Fitting an antibody to the helices of a Tctex-type dynein light chain

A protein surface that mixes acids, bases and small neutral side chains poses two problems at once. A binder has to compensate the charges it takes out of water, and it has to fit closely against the ground between them. The target here, a Tctex-type dynein light chain, offered such a surface, mostly on helices, and the binder was an antibody Fv. All structures and binding outcomes below were computer predictions, not measurements.

Target sequence: MDDSREESQFIVDDVSKTIKEAIETTIGGNAYQHDKVNNWTGQVVENCLTVLTKEQKPYKYIVTAMIMQKNGAGLHTASSCYWNNDTDGSCTVRWENKTMYCIVSVFGLAV

Starting antibody: VH: EVQLVQSGAEVKKPGESLKISCKGSGYTITKYWMHWVRQAPGQRLEWMGSIYLYYGRLAYNQKFKDRFVFSLDTSVSTAYLQISSLKAEDTAVYYCARERGLFLDYWGQGTTVTVSS VL: DIQMTQSPSSVSASVGDRVTITCSASQGINFFLNWYQQKPGKAPKLLIYHIFILQSGVPSRFSGSGSGTDFTLTISSLQPEDFATYYCQYFGLHPTTFGGGTKLEIK

This is the structural model for those sequences.
């Protein structure tokens, strides 16, 4: 059943699916490779942006991607947004395999 | 297992209409774009357009925005392509295909349409 | 719109040969380039997406490469079942387009 309000919203489950597919299709099945991670982070970001933009919802998007080798080092990140809680949203996916983490955040600001 | 099953072959005369079905199974069809691609005999694949099955949002190749209508019935997990005022040049195999991450990973078997006088 | 040009239009080769098929875009398309295999009377089958990533179940003798506007599909050791037509596809924000196809024939 179509819902025109949902058609125009930031829907976390849909964005999460987009992020997961971008990660899996770009780096799934690979171990960490120092020479390739620059390209992989760029591809994940551009994949996410292109899929989100194709939906033609009234949003500006910010996408960040981090790939970190599993080597015992710790990573802590934080973000904070001053925005409209009723219309704006974000989604972070934390993905991992045996050798690396991939952390992707999407922020959508309604326009 | 993801499957796309299309309706059977059609033989039509110019001026008639037809409606091709594409039934999806093995996945949640309302979370994916469905694309229509045609292939005239001996010719390349030609993208016709797509529909997002949750909202019914459409994107047409400009060449096909006349006489070609995409629609869906989510209650039976089926997308439709309707062609009106058939012409001989519409003779082709018509495929539906599912989009995953900007590539078409599953295709229907194709529906052969022959338009002859 | 983005035009995709494939070459050669056909190629004859023997089992075991290395075969290379090229695809050129009318403008830069980033990584939004896919390859499909189509056998006579069958629907296309996805082989490679986003230049070089093999779809599940595709043999490792298939590989893709390229960047910008110029892309290549390579079959490292041709097998009898590889007799088919191969299509490249642009699939990004602009309307999706396919190349003209390359028919691979066995000598």

Residues are numbered sequentially along each chain, not by an antibody convention, and heavy and light always denote the antibody's chains. Each trial was made on the best design up to that point, called the parent, and compared with it.

Trial 1 made light F31A/Y49L/H50R, and predicted affinity diminished. In the parent, light F31 of CDR-L1 lay against target Q43, E46 and N47, framework Y49 covered target T25, and H50 only grazed target N47. The variant could not be placed reliably. Removing aromatic surface may have loosened the fit, but the three mutations could not be judged separately.

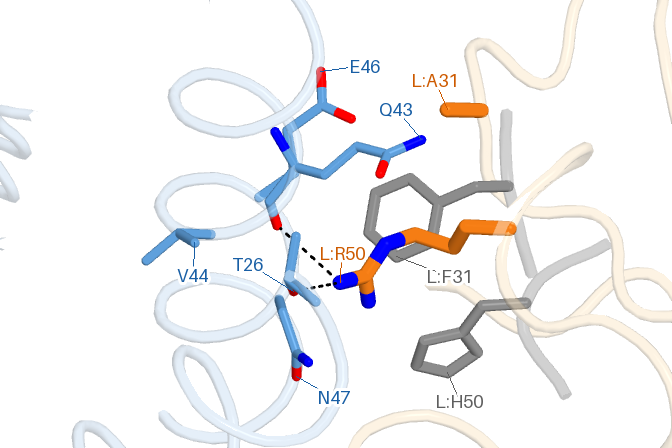
Light F31A and H50R near target Q43, E46 and N47, with old side chains gray, new ones orange and target residues blue. Here and below, any dashes link polar atoms that lie close in one sampled model; the description keeps to bonds found in a majority of the models.

Trial 2 made heavy Y52I/Y55H in CDR-H2, and the variant was predicted to lose much affinity. Heavy Y55 had rested against target E7, while Y52 had no lasting contact. No dependable binding mode emerged. The smaller histidine might have covered target E7 poorly, or the isoleucine might have disturbed the loop.

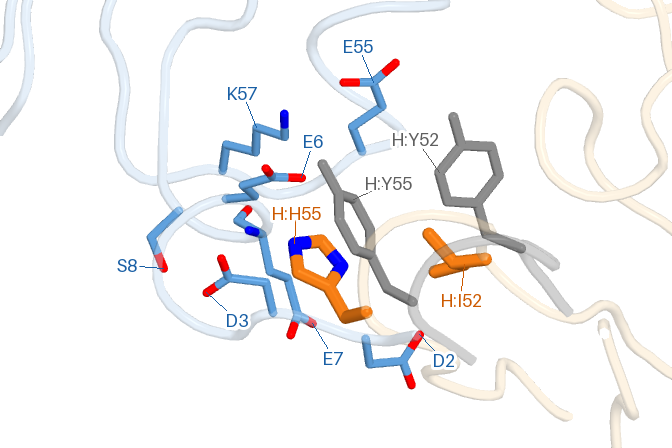
Heavy Y52I/Y55H overlaid on the parent's pose, near target E6, E7, E55 and K57.

Trial 3 combined heavy Y54F/L102P with light I53L, and predicted binding moved sharply downward. Heavy Y54 had hydrogen-bonded to target E6, heavy L102 of CDR-H3 had nestled against target T50, V51 and K54, and light I53 had brushed target T25 and T26. The variant's position was uncertain. Proline restricts the backbone and lacks leucine's reach, making it a plausible culprit, although Y54F also removed a hydroxyl.

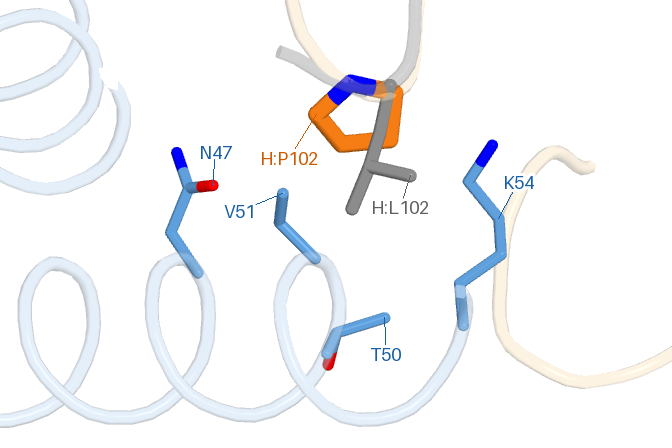
Heavy L102P overlaid on the parent's pose, beside target T50, V51 and K54.

Trial 4, light F32A/L93F, was computed to bind more weakly. Light F32 had covered target T50, and L93 of CDR-L3 had touched target T53 and K54. The new complex was too uncertain to interpret. Alanine may have left a gap, or phenylalanine crowded the helix. After these trials, the starting design was still the parent.

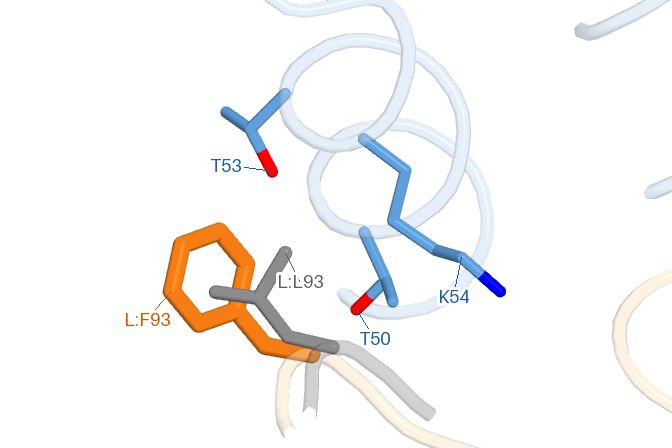
Light L93F beside target T50, T53 and K54.

Trial 5 made heavy K31D in CDR-H1, and predicted affinity improved. The lysine had formed a salt bridge with target D14, whereas the aspartate formed one with target K17. These opposite charges sit about a helical turn apart, so the lysine may have been repelled by one while pairing with the other. Aspartate faced the same choice and apparently fitted it better. Although light F31 lost touch with target N47, K31D was carried forward.

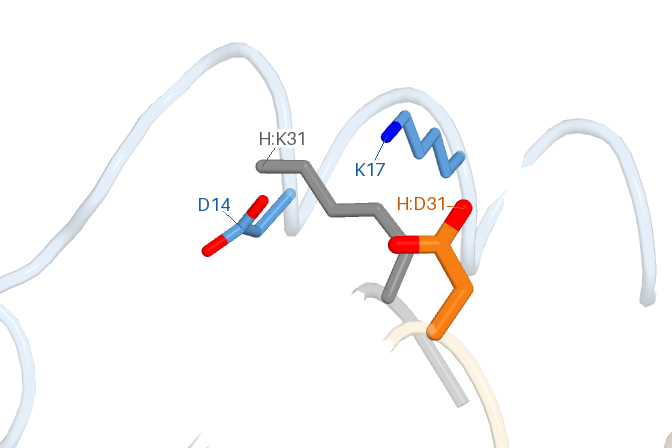
Heavy K31D with target D14 and K17.

In trial 6, the heavy R100N variant was expected to lose a great deal of affinity. This CDR-H3 arginine had formed a salt bridge with target E21 and laid its long side chain against target E21 and T25. With asparagine, no clear arrangement was found. The short, polar residue gave up both charge and nonpolar surface, and the trial could not show which mattered. The arginine stayed.

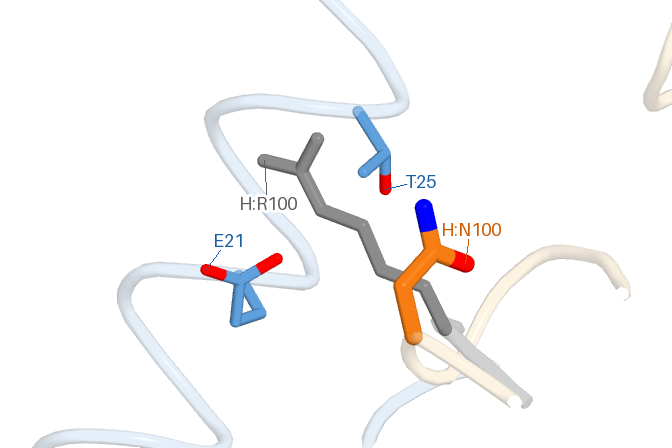
Heavy R100N overlaid on the parent's pose, beside target E21 and T25.

Trial 7, heavy R57D, sent predicted binding steeply downward. The CDR-H2 arginine had hydrogen-bonded to the backbone of target E7 and E55 and leaned against E55. The variant had no trustworthy placement. Aspartate cannot donate hydrogen bonds to backbone carbonyls, and it probably brought an unwelcome negative charge toward those glutamates. It was discarded.

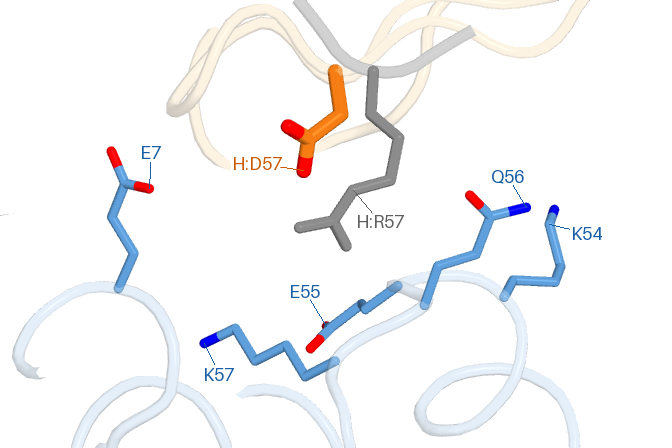
Heavy R57D near target E7, E55 and Q56.

For trial 8, heavy G101Q, tighter binding was computed. The CDR-H3 glycine had scarcely reached target N47. Glutamine extended against target E21, A22, T25 and N47 and hydrogen-bonded to N47. It appeared to fill vacant space between helices while finding a partner for its amide, and it joined the parent.

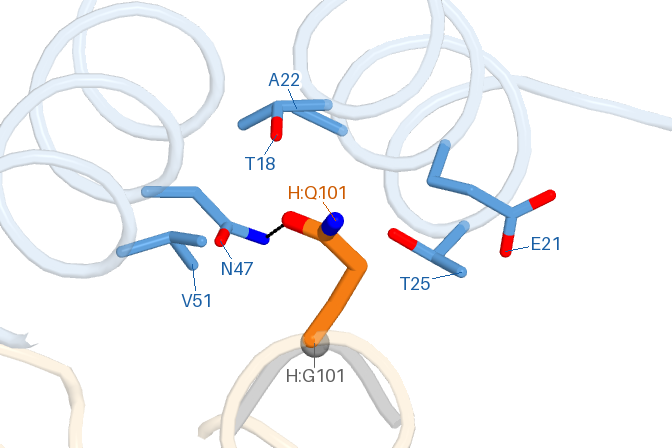
Heavy G101Q among target E21, A22, T25 and N47.

Trial 9 paired heavy Y54K with light I51A, and predicted affinity improved. Heavy Y54 by then had no persistent contact, but the lysine formed a salt bridge with target D14, the former partner of heavy K31. Light 51, in CDR-L2, held no steady contact as either residue. The new ion pair was the likelier explanation, though it was not tested alone. Both mutations were kept.

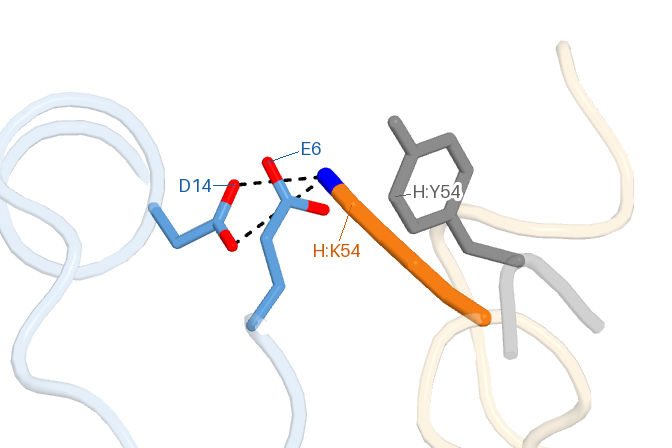
Heavy Y54K near target E6 and D14.

In trial 10, heavy K54I/F103H was predicted to lose affinity. Isoleucine gave up the salt bridge to target D14 and found no replacement. In CDR-H3, histidine only skimmed target T25, which the phenylalanine had covered. Either loss could have contributed, and the parent was unchanged.

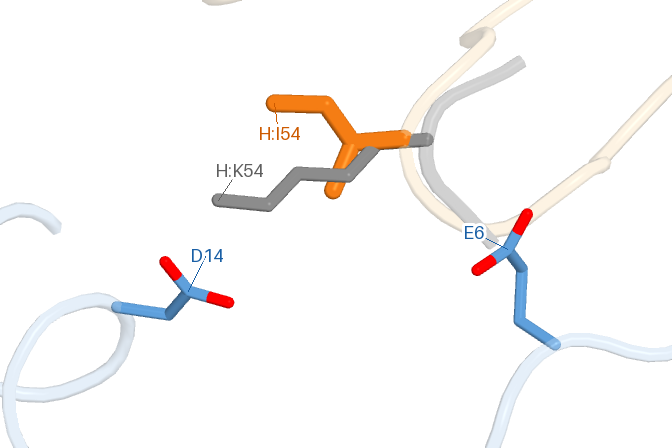
Heavy K54I near target E6 and D14.

Trial 11 made the reversion heavy Q101G, and predicted binding moved downward. The glutamine's contacts with target E21, A22 and T25 and its hydrogen bond to N47 gave way to glancing contact with target N47 and V51. Heavy R100 settled against target T25, evidently without making up the difference. Together with trial 8, this isolated the benefit of glutamine, which remained.

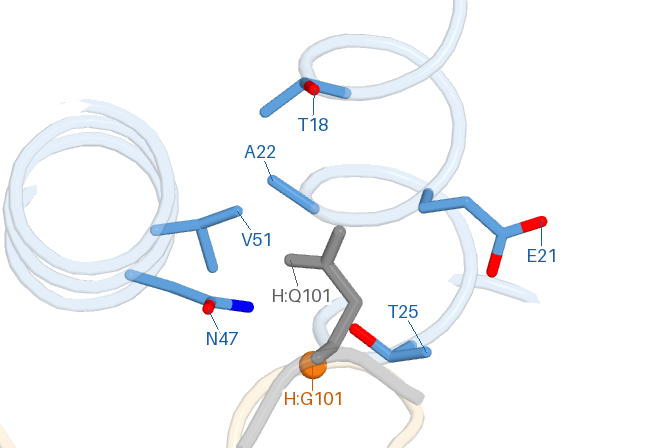
Heavy Q101G among target E21, A22, T25 and N47.

Trial 12 combined heavy R100K/Q101H with light I53E, and much weaker binding was computed. Lysine kept the charge at heavy 100 but not the salt bridge to target E21. Light E53 only brushed the surface around target T26, where isoleucine had been in close contact. Heavy H101, however, fitted against target T18, E21, A22, N47 and V51, with hydrogen bonds to E21, N47 and the T18 backbone. An extensive set of contacts at one position thus did not ensure a better design, and none of these mutations was kept.

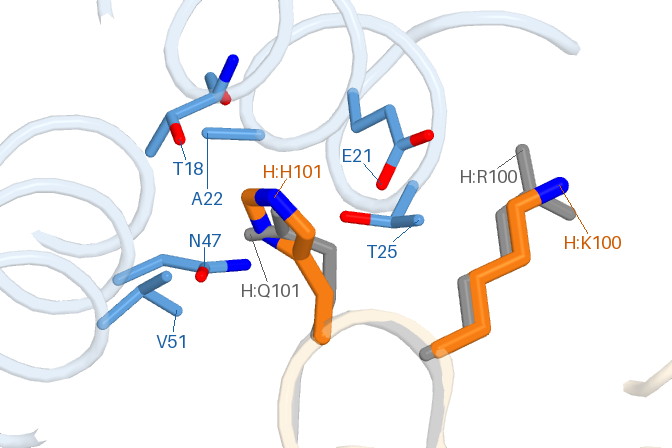
Heavy R100K/Q101H near target T18, E21, T25 and N47.

Trial 13 made heavy G56N in CDR-H2, and predicted affinity improved. Glycine had made no regular contact, whereas asparagine hydrogen-bonded to target E7, and neighbouring heavy Y55 came to rest against target E55. A neutral donor plausibly suited this acidic patch and may have helped seat the loop. The mutation entered the parent.

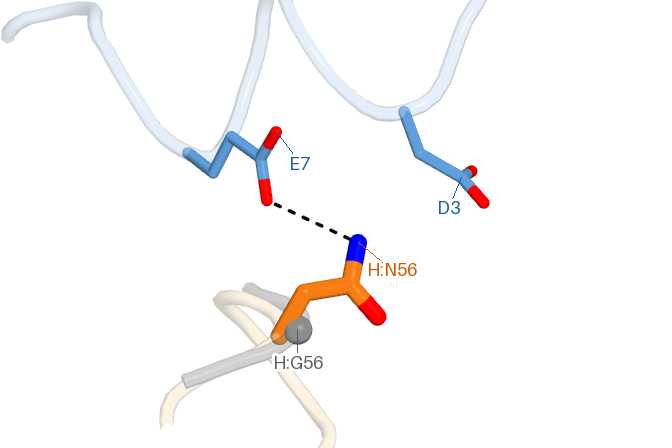
Heavy G56N near target D3 and E7.

In trial 14, heavy Y52L/R100L with light F91D was predicted to gain affinity. Light F91 of CDR-L3 had hardly reached target K54, but aspartate formed a salt bridge with it. Heavy L100 gave up the salt bridge to target E21 and lay against E21 and T25, while heavy 52 remained at the fringe of target E55. Heavy Y32 gained a hydrogen bond to target E21 and contact with K17, and heavy D31 renewed its pairing with target K17. Heavy Y55, N56 and Q101 lost hydrogen bonds to target K57, E7 and N47, respectively.

Set beside R100N, this suggested that heavy 100 could do without a charge if it kept close nonpolar contact, perhaps helped by heavy Y32 satisfying target E21. No single mutation could be credited, and all three were carried forward.

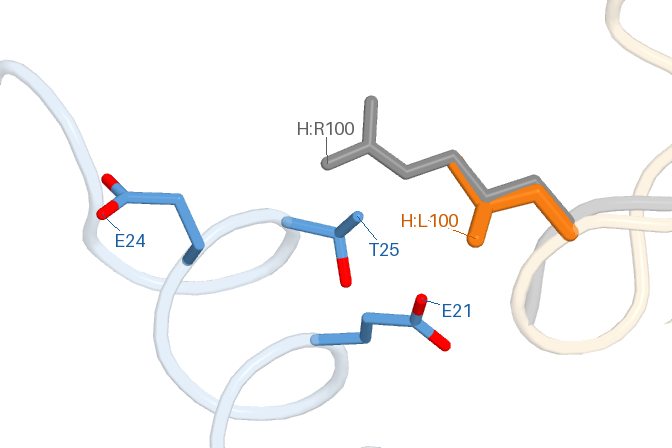
Heavy R100L beside target E21, E24 and T25.

Trial 15 paired heavy F103E with light F52L, and predicted binding moved downward. Glutamate made only faint contact with target T25, and heavy L100 lost its contact with target E21. Light 52 stayed at the edge of target Q43. As with histidine in trial 10, a polar residue at heavy 103 seemed a poor cover for the threonine, though neither was tested alone.

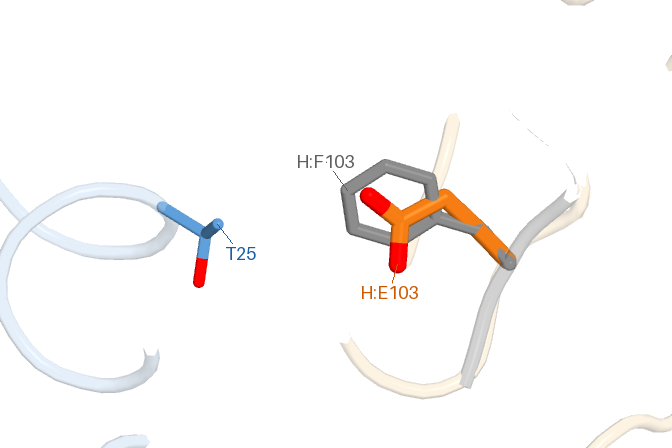
Heavy F103E beside target T25.

The best design was therefore that of trial 14, carrying heavy K31D/Y52L/Y54K/G56N/R100L/G101Q and light I51A/F91D. It was predicted to bind far better than the start, with a confidently modelled interface.

Final antibody: VH: EVQLVQSGAEVKKPGESLKISCKGSGYTITDYWMHWVRQAPGQRLEWMGSILLKYNRLAYNQKFKDRFVFSLDTSVSTAYLQISSLKAEDTAVYYCARELQLFLDYWGQGTTVTVSS VL: DIQMTQSPSSVSASVGDRVTITCSASQGINFFLNWYQQKPGKAPKLLIYHAFILQSGVPSRFSGSGSGTDFTLTISSLQPEDFATYYCQYDGLHPTTFGGGTKLEIK

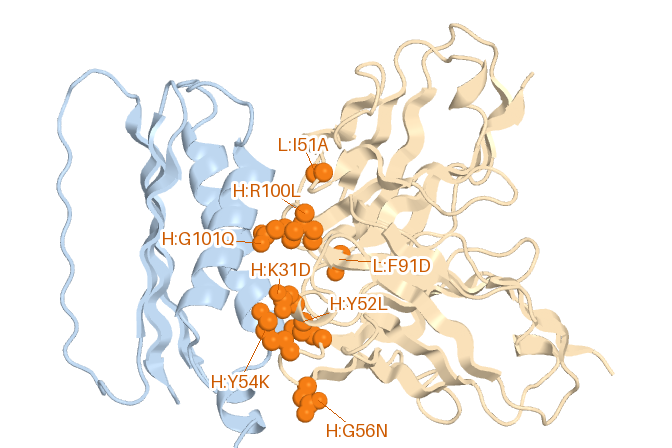
The final complex, with the target pale blue, the antibody pale orange and side chains that differ from the start as orange spheres.

For this target, the predictions favored charges matched to individual partners: an acid at heavy 31 for target K17, a lysine at heavy 54 for target D14, and acids at heavy 99 and light 91 for target K54. They favored arginine at heavy 57 to reach target E7 and the backbone of E55 and Q56, with a neutral amide at heavy 56 beside it.

Between the charges, they favored close filling. Glutamine at heavy 101 occupied the space by target E21, A22 and T25 and, in the final model, hydrogen-bonded to the T18 backbone. Heavy L100, heavy F103 and light Y49 covered target T25, while heavy L102 and light F31, F32 and L93 lined the helix from target Q43 to K54. Heavy Y32, W33 and Y55 added aromatic surface against charged target side chains.

The clearest things to avoid were aspartate at heavy 57, asparagine at heavy 100 and glycine at heavy 101. Less certainly, because these mutations came in groups, the predictions also disfavored polar residues at heavy 103, proline at heavy 102 and shrinking the aromatic side chains that touched the target.